Student: The target is a phosphopantetheine-binding protein from Pseudomonadota: SGEMETALARIWQNLLGLEQVGRHDHFFELGGHSLMIVSLIEELRRLGWQLDVRSVFVTPVLAEMAQAIQRDISAFIVPPNLIPEG

The starting design is a 91-residue minibinder: NMSFKELAEAIKEAVRMIENGVDEETIEKFIEEKFSDYYSIKALLELFFFLVQELRKDPNNERARKLYEEAMEALKELIEKLEKKEKEEKQ

Predicted structure:
């Protein structure tokens, strides 16, 4: 969607050193390489999103890659009650 | 958490398992157990594993081969950096 596509585009711009990227651009045709994939995954995780490294290879077009991004639902389960303050 | 030496050795073991064709479940479990708190290293190893599998299916996949070579070089440089940091900490 728009929010995720916009966030992904910003990450690509920073990694690839480009002023603009289009929704139909291809990551590897724009110069993407293996460490950039790692940086891309790392940055998405900081934003609370998850992307399988395999998906970058399989869906390298921006709009399609954005659809492969998932919310980080690997919930770190915090005990919900009786939080010891102190 | 692992020392720099322990981390370097764990990365080497993961690469060895991947290149020797150890079963996928064993590799995935090892990576998760050793690198769950090292998400960038985990991502690089997962990418490397995927690329090795792709090249076994299609050895002529030029994109996969280029990425594999880049990932291998990155892993080697990371191992060397960790081993250098281990020496610096012990001096």
């Amino acid at each position: 969607s728009g929010e995720m596509e916009t966030a992904l585009a910003r990450i690509w711009q920073n990694l690839l050193g480009l002023e603009q990227v289009g929704r139909h651009d291809h990551f590897f045709e724009l110069g993407g390489h293996s460490l950039m994939i790692v940086s891309l995954i790392e940055e998405l995780r900081r934003l609370g999103w998850q992307l399988d490294v395999r998906s970058v290879f399989v869906t390298p077009v921006l709009a399609e890659m954005a659809q492969a991004i998932q919310r980080d639902i690997s919930a770190f389960i915090v005990p919900p009650n009786l939080i010891p303050e102190g | 958490n692992m020392s720099f030496k322990e981390l370097a050795e764990a990365i080497k073991e993961a690469v060895r398992m991947i290149e020797n064709g150890v079963d996928e479940e064993t590799i995935e479990k090892f990576i998760e157990e050793k690198f769950s708190d090292y998400y960038s290293i985990k991502a690089l190893l997962e990418l490397f594993f995927f690329l090795v599998q792709e090249l076994r299916k299609d050895p002529n996949n030029e994109r996969a081969r280029k990425l594999y070579e880049e990932a291998m070089e990155a892993l080697k440089e990371l191992i060397e950096k960790l081993e250098k940091k281990e020496k610096e900490e012990k001096q």

How does it sit on the target?

Tutor: Every structure and change in binding here is computed, not measured. The binder docks through helices 3 and 4. On helix 3, Y39 meets target R45, S40 hydrogen-bonds to target E42, L44 covers target V38, and L47 rests against target S34, I37 and V53. Binder F50, L51, R63, A64 and L67 gather around target F57. On helix 4, L67 and E70 hydrogen-bond to target S34, and A74 touches target L35.

Student: Take L to Q at position 47 with L to N at position 67. L47 touches target S34, I37 and V53, while L67 lies against target F28, H33 and F57. How does the pair change affinity?

Tutor: It probably lowers it sharply. Q47 hydrogen-bonds to target S34 but leaves V53, N67 leaves target H33, and binder R63 and A64 lose target F57. New contacts elsewhere do not compensate. Polar amides likely suit this greasy patch poorly, though the two mutations cannot be judged separately.

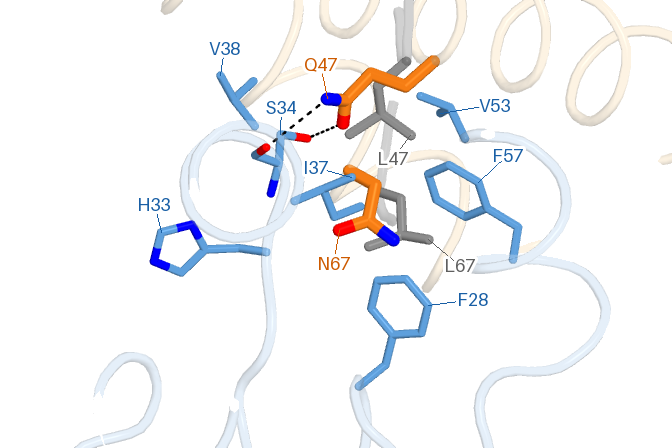
L to Q at position 47 and L to N at position 67 near target F28, S34 and F57, with old side chains gray, new ones orange and target residues blue. These views use one predicted model apiece and draw its polar contacts as dashes; the discussion ignores those that don't recur across predictions.

Student: Binder E70 touches target H33 and hydrogen-bonds to the S34 backbone. Would E to Q at position 70 bind better or worse than the parent, our best design so far?

Tutor: Neither; it is predicted to bind about the same. Glutamine keeps both contacts, which suggests they need no negative charge. The starting design remains the parent.

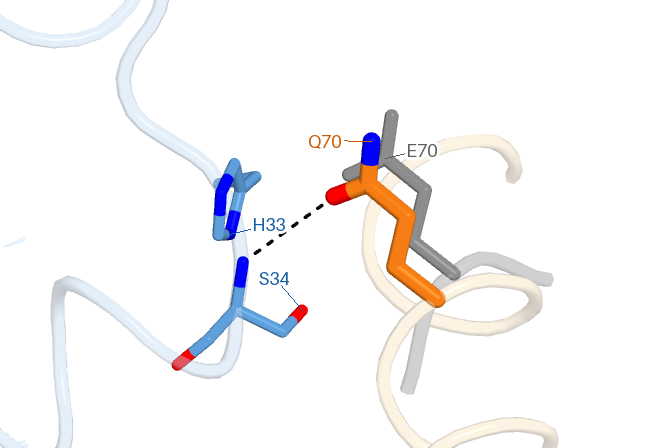
E to Q at position 70, beside target H33 and S34.

Student: Binder Y39 leans on target R45. Rate Y to F at position 39: helps, hurts, or neutral?

Tutor: It helps, by prediction, and this design becomes the parent. F39 keeps target R45 and adds E42. Without its hydroxyl, the ring may settle more easily against the carbon stretches of those charged side chains.

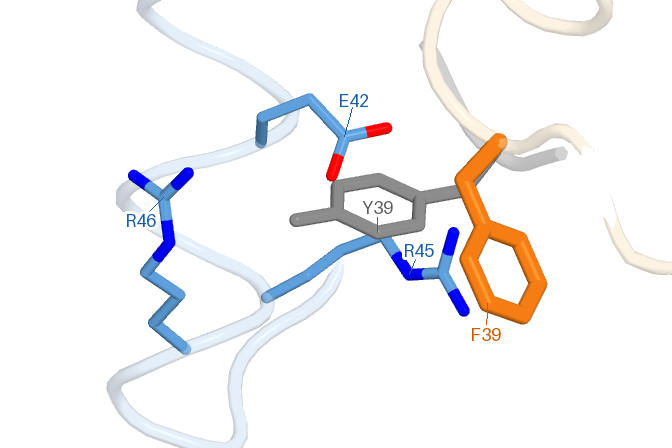
Y to F at position 39, with target E42, R45 and R46.

Student: On this parent, E70 still meets target H33 and S34. E to Q at position 70: keep or toss, binding-wise?

Tutor: Either, as modelled binding is unaffected. The same contacts persist, and the parent retains E70.

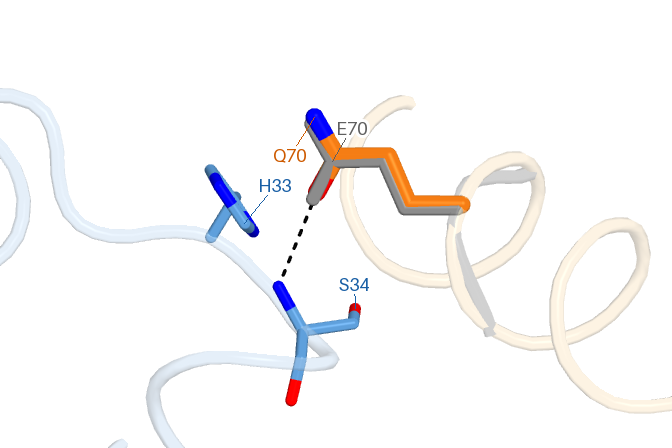
E to Q at position 70 near target H33 and S34, with the old binder laid onto the new pose.

Student: Binder E46 only grazes target V53. Evaluate the effect of E to Y at position 46.

Tutor: Predicted affinity decreases greatly. Tyrosine also just grazes V53, so the contacts do not explain the loss.

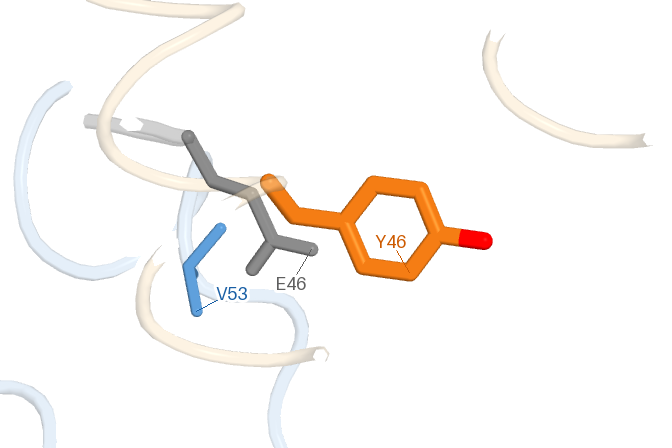
E to Y at position 46, beside target V53.

Student: Binder E24, on helix 2, has no lasting target contact. Is E to I at position 24 affinity-enhancing, affinity-reducing, or affinity-neutral?

Tutor: Affinity-neutral, as computed. Isoleucine makes no lasting contact either. Elsewhere, binder E54 loses a contact with target F57, at no evident cost.

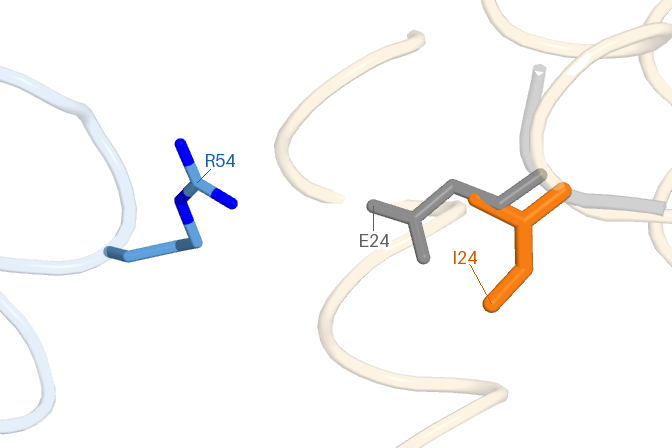
E to I at position 24, with target R54.

Student: Binder L67 sits against target F28, H33 and F57, and its backbone bonds to S34. How does L to Y at position 67 change affinity?

Tutor: It probably lowers it a great deal. Tyrosine still touches those three rings, but hydrogen-bonds to the target's G32 backbone in place of S34. The pose shifts, and binder L47 loses target I37. The bulkier side chain seems to fit only by displacing the binder.

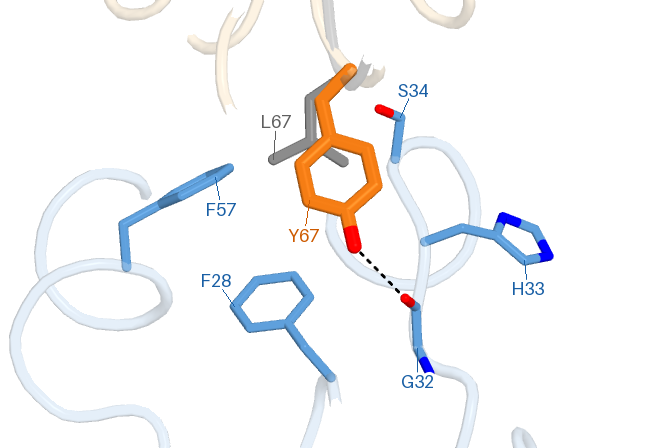
L to Y at position 67 among target F28, G32, H33, S34 and F57, with the old binder laid onto the new pose.

Student: Next come L to P at position 47 and E to Y at position 70. L47 contacts target S34, I37 and V53, and E70 contacts target H33 and S34. Better or worse than the parent?

Tutor: Far worse, in the prediction, with no reliable placement of the binder. Proline may disrupt helix 3, since it cannot donate a backbone hydrogen bond, and tyrosine may crowd target H33. Either could be responsible.

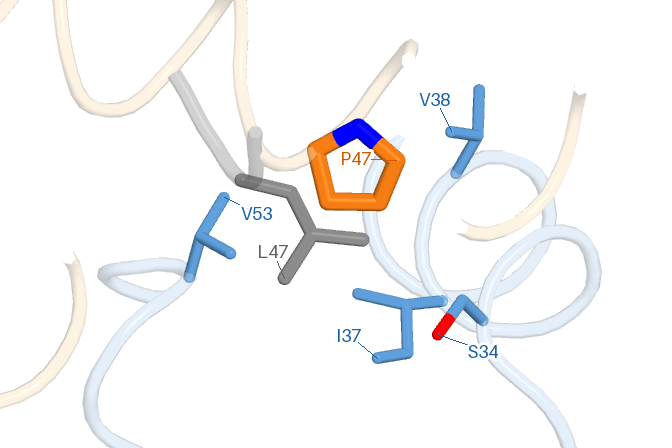
L to P at position 47, with target S34, I37, V38 and V53.

Student: In the current parent, S40 only brushes target V38 and E42. Does S to R at position 40 help, hurt, or do neither?

Tutor: It helps predicted binding and is carried forward. R40 lies against target V38, hydrogen-bonds to S39 and forms a salt bridge with E42, while binder L44 picks up target L35. Arginine's length and positive charge likely let it engage partners that serine hardly reaches.

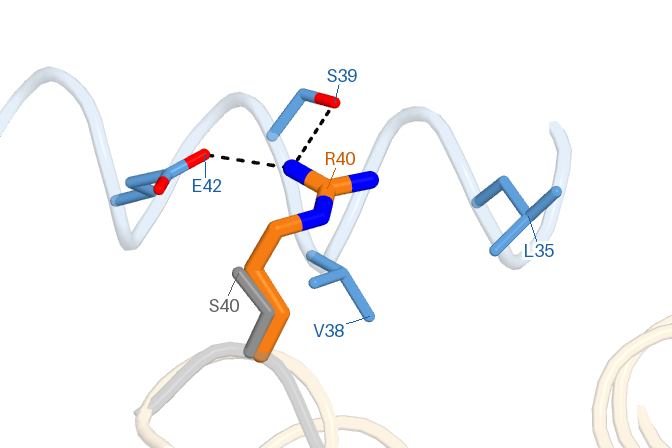
S to R at position 40, with target L35, V38, S39 and E42.

Student: Now R to M at position 40 with R to K at position 63. R40 has those contacts, and R63 rests on target F28 and F57. Keep or toss?

Tutor: Toss; computed binding worsens severely, and no dependable pose emerges. Methionine cannot form the salt bridge, and lysine lacks arginine's flat end group for lying against rings. Both are plausible causes.

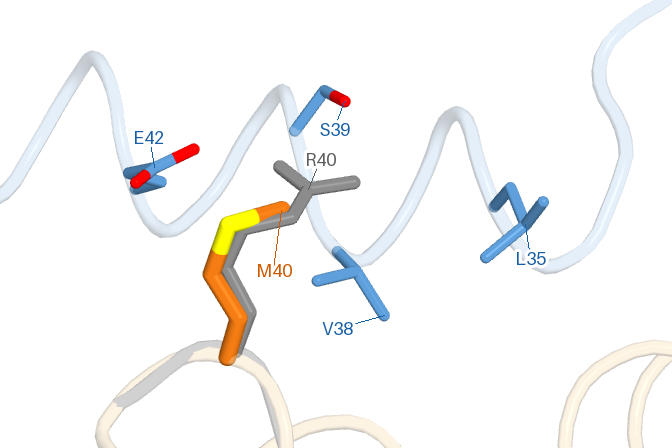
R to M at position 40 near target V38, S39 and E42, with the variant laid onto the parent's pose.

Student: Binder N61, in a loop, skims target F57. What is the effect of N to H at position 61?

Tutor: There is no discernible effect on predicted affinity. Histidine settles against target F57 while binder E54 loses it, perhaps an even trade.

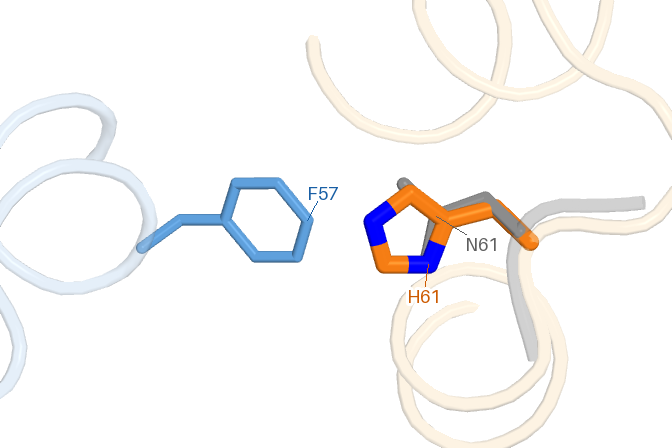
N to H at position 61, beside target F57.

Student: The binder's first residue has no persistent target contact. How would you categorise N to S at position 1?

Tutor: Affinity-neutral in the model. Serine also stays clear of the target, which likely explains why.

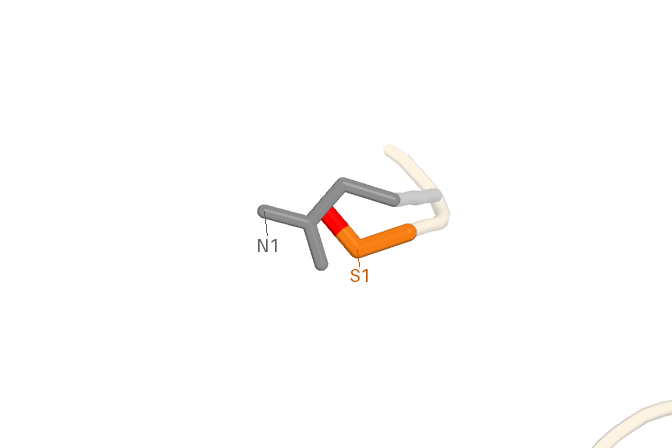
N to S at position 1, with no target residue close enough to draw.

Student: With R40 in place, binder E70 still touches target H33 and bonds to the S34 backbone. How does E to Q at position 70 change affinity now?

Tutor: It probably leaves it unchanged. Both contacts survive, presumably because glutamine offers a hydrogen-bonding oxygen at the same reach.

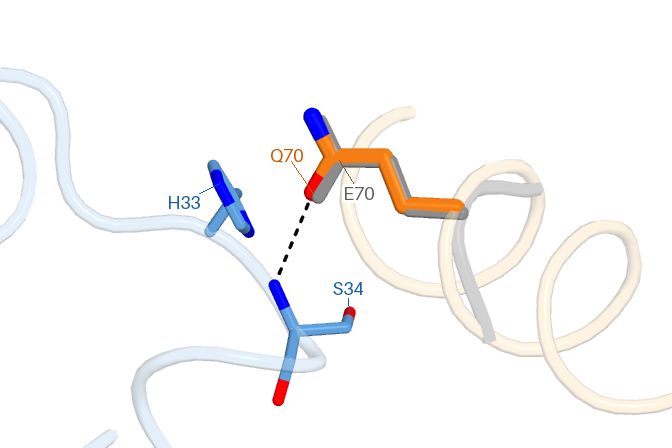
E to Q at position 70, next to target H33 and S34.

Student: Consider A to V at position 43 with K to L at position 85. A43 touches target V38, and K85 has no stable target contact. Would this design bind better or worse?

Tutor: Better, by prediction, and both mutations enter the parent. V43 reaches target I41 as well as V38. Binder E70 gains another hydrogen bond to target S34, although L44 loses target L35. L85 stays off the target, so fuller hydrophobic packing by valine is the likelier cause, but no design isolates it.

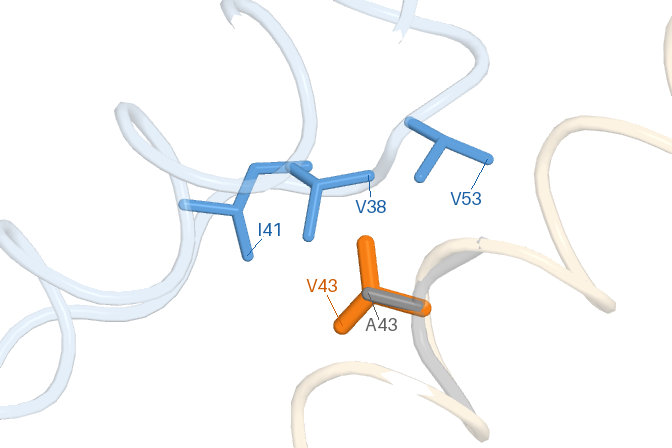
A to V at position 43 near target V38, I41 and V53, with the old binder laid onto the new pose.

Student: Rate N to F at position 61 with L to S at position 67. N61 skims target F57, while L67 contacts target F28, H33, S34 and F57.

Tutor: It hurts modelled binding badly. F61 finds no steady partner. S67 keeps the backbone bond and target F57 but gives up F28 and H33, and the binder shifts. Serine is probably too small here, though F61 may contribute.

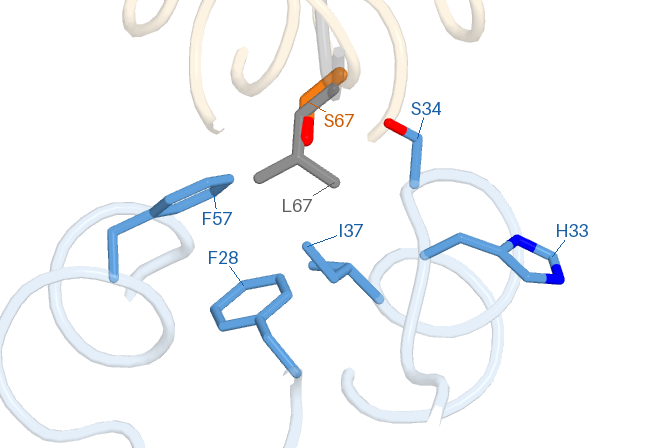
L to S at position 67, with target F28, H33, S34 and F57.

Student: Binder R63 spans target F28 and F57. R to Y at position 63: keep or toss?

Tutor: Toss; binding is expected to worsen. Tyrosine holds only target F28, and binder L67 loses its packing against target S34. A rigid ring may be less able than flexible arginine to reach both phenylalanines.

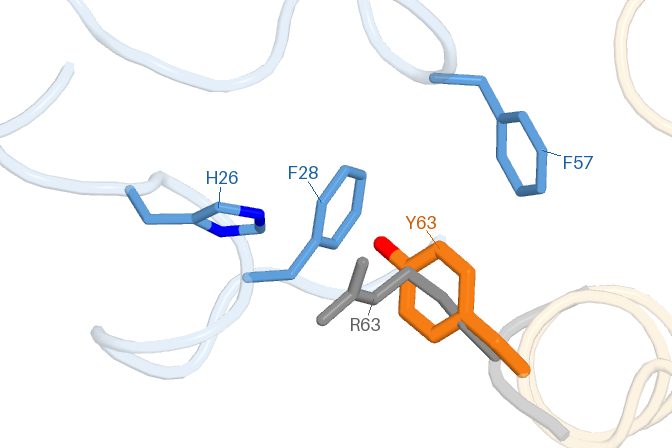
R to Y at position 63, with target H26, F28 and F57.

Student: Evaluate E to V at position 46 with E to R at position 54. E46 grazes target V53, and E54 lies against target F57.

Tutor: Predicted affinity decreases steeply. V46 does make contact with target V53, but binder R54 hardly reaches target F57, and binder R63 and A64 lose it. Loosening that cluster may outweigh the gain. Both designs replacing E46 fare badly, however, so losing that glutamate may matter too.

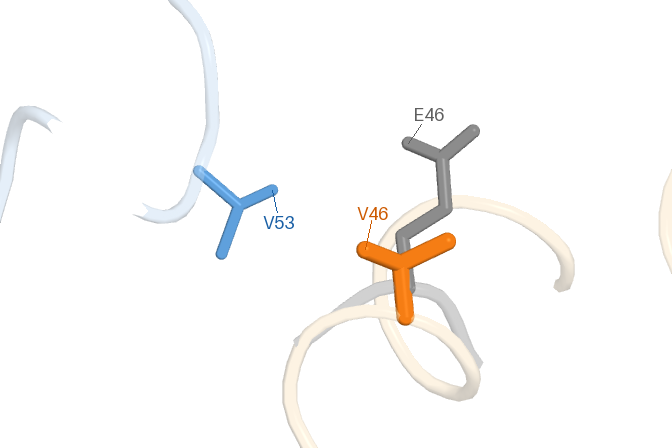
E to V at position 46, beside target V53.

Student: Binder D37 sits in a loop without a regular target partner. Categorise D to E at position 37.

Tutor: Affinity-neutral, as predicted. Glutamate preserves the charge and likewise finds no partner.

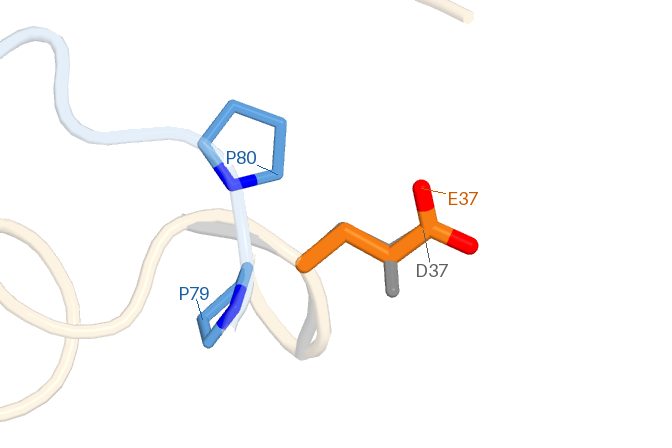
D to E at position 37 with target P79 and P80, the old binder laid onto the new pose.

Student: Binder E70 touches target H33 and hydrogen-bonds to both the backbone and side chain of S34. How does E to R at position 70 change affinity?

Tutor: It probably lowers it drastically, and the binder has no trustworthy pose. Arginine's side chain is longer and donates hydrogen bonds, so it likely cannot replace the accepting oxygen that glutamate or glutamine offers target S34.

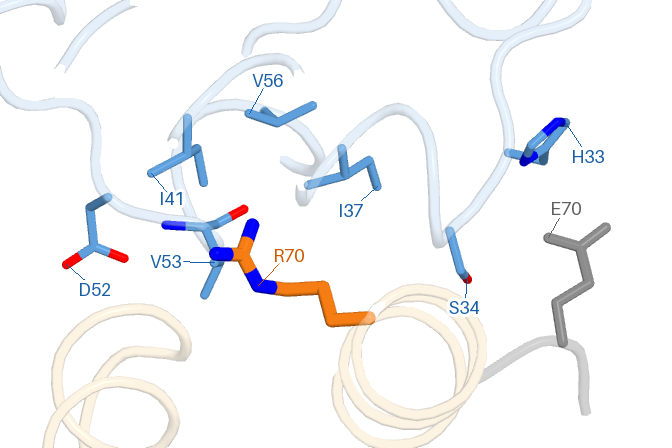
E to R at position 70 near target H33, S34 and I37, with the variant laid onto the parent's pose.

Student: Which design comes out best overall?

Tutor: The one carrying Y to F at position 39, S to R at position 40, A to V at position 43 and K to L at position 85. It is predicted to bind far better than the start, with a confidently modelled interface.

Its sequence is: NMSFKELAEAIKEAVRMIENGVDEETIEKFIEEKFSDYFRIKVLLELFFFLVQELRKDPNNERARKLYEEAMEALKELIEKLEKLEKEEKQ

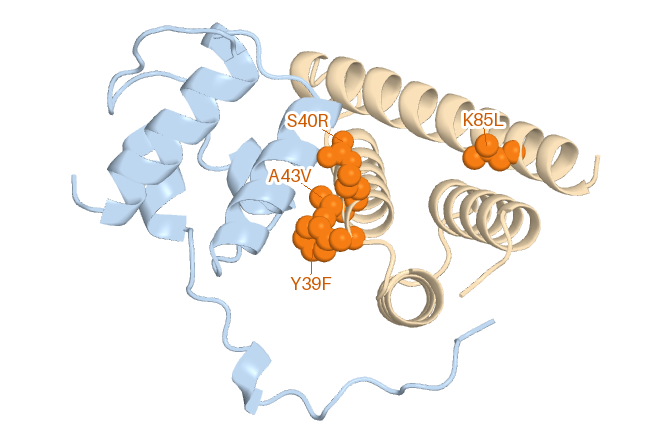
The final complex, with the target pale blue, the binder pale orange and side chains that differ from the start as orange spheres.

Student: What does this target want from a binder?

Tutor: The predictions favor well-fitted hydrophobic side chains at the centre. Binder L47 covers target I37 and V53, binder L67 fits among target F28, H33 and F57, and binder V43 and L44 cover target V38. Binder F50, E54, R63 and A64 complete the enclosure of target F57.

Around that centre, they favor phenylalanine at binder position 39, arginine at 40 to pair with target E42, and glutamate or glutamine at 70 to hydrogen-bond with target S34. The single mutations at binder positions 1, 24, 37 and 61 make little difference.

They argue against tyrosine at binder positions 46, 63 or 67 and arginine at 70. Less certainly, because the mutations come in pairs, they also disfavor polar replacements for L47 and L67, proline within helix 3, and giving up the salt bridge at position 40.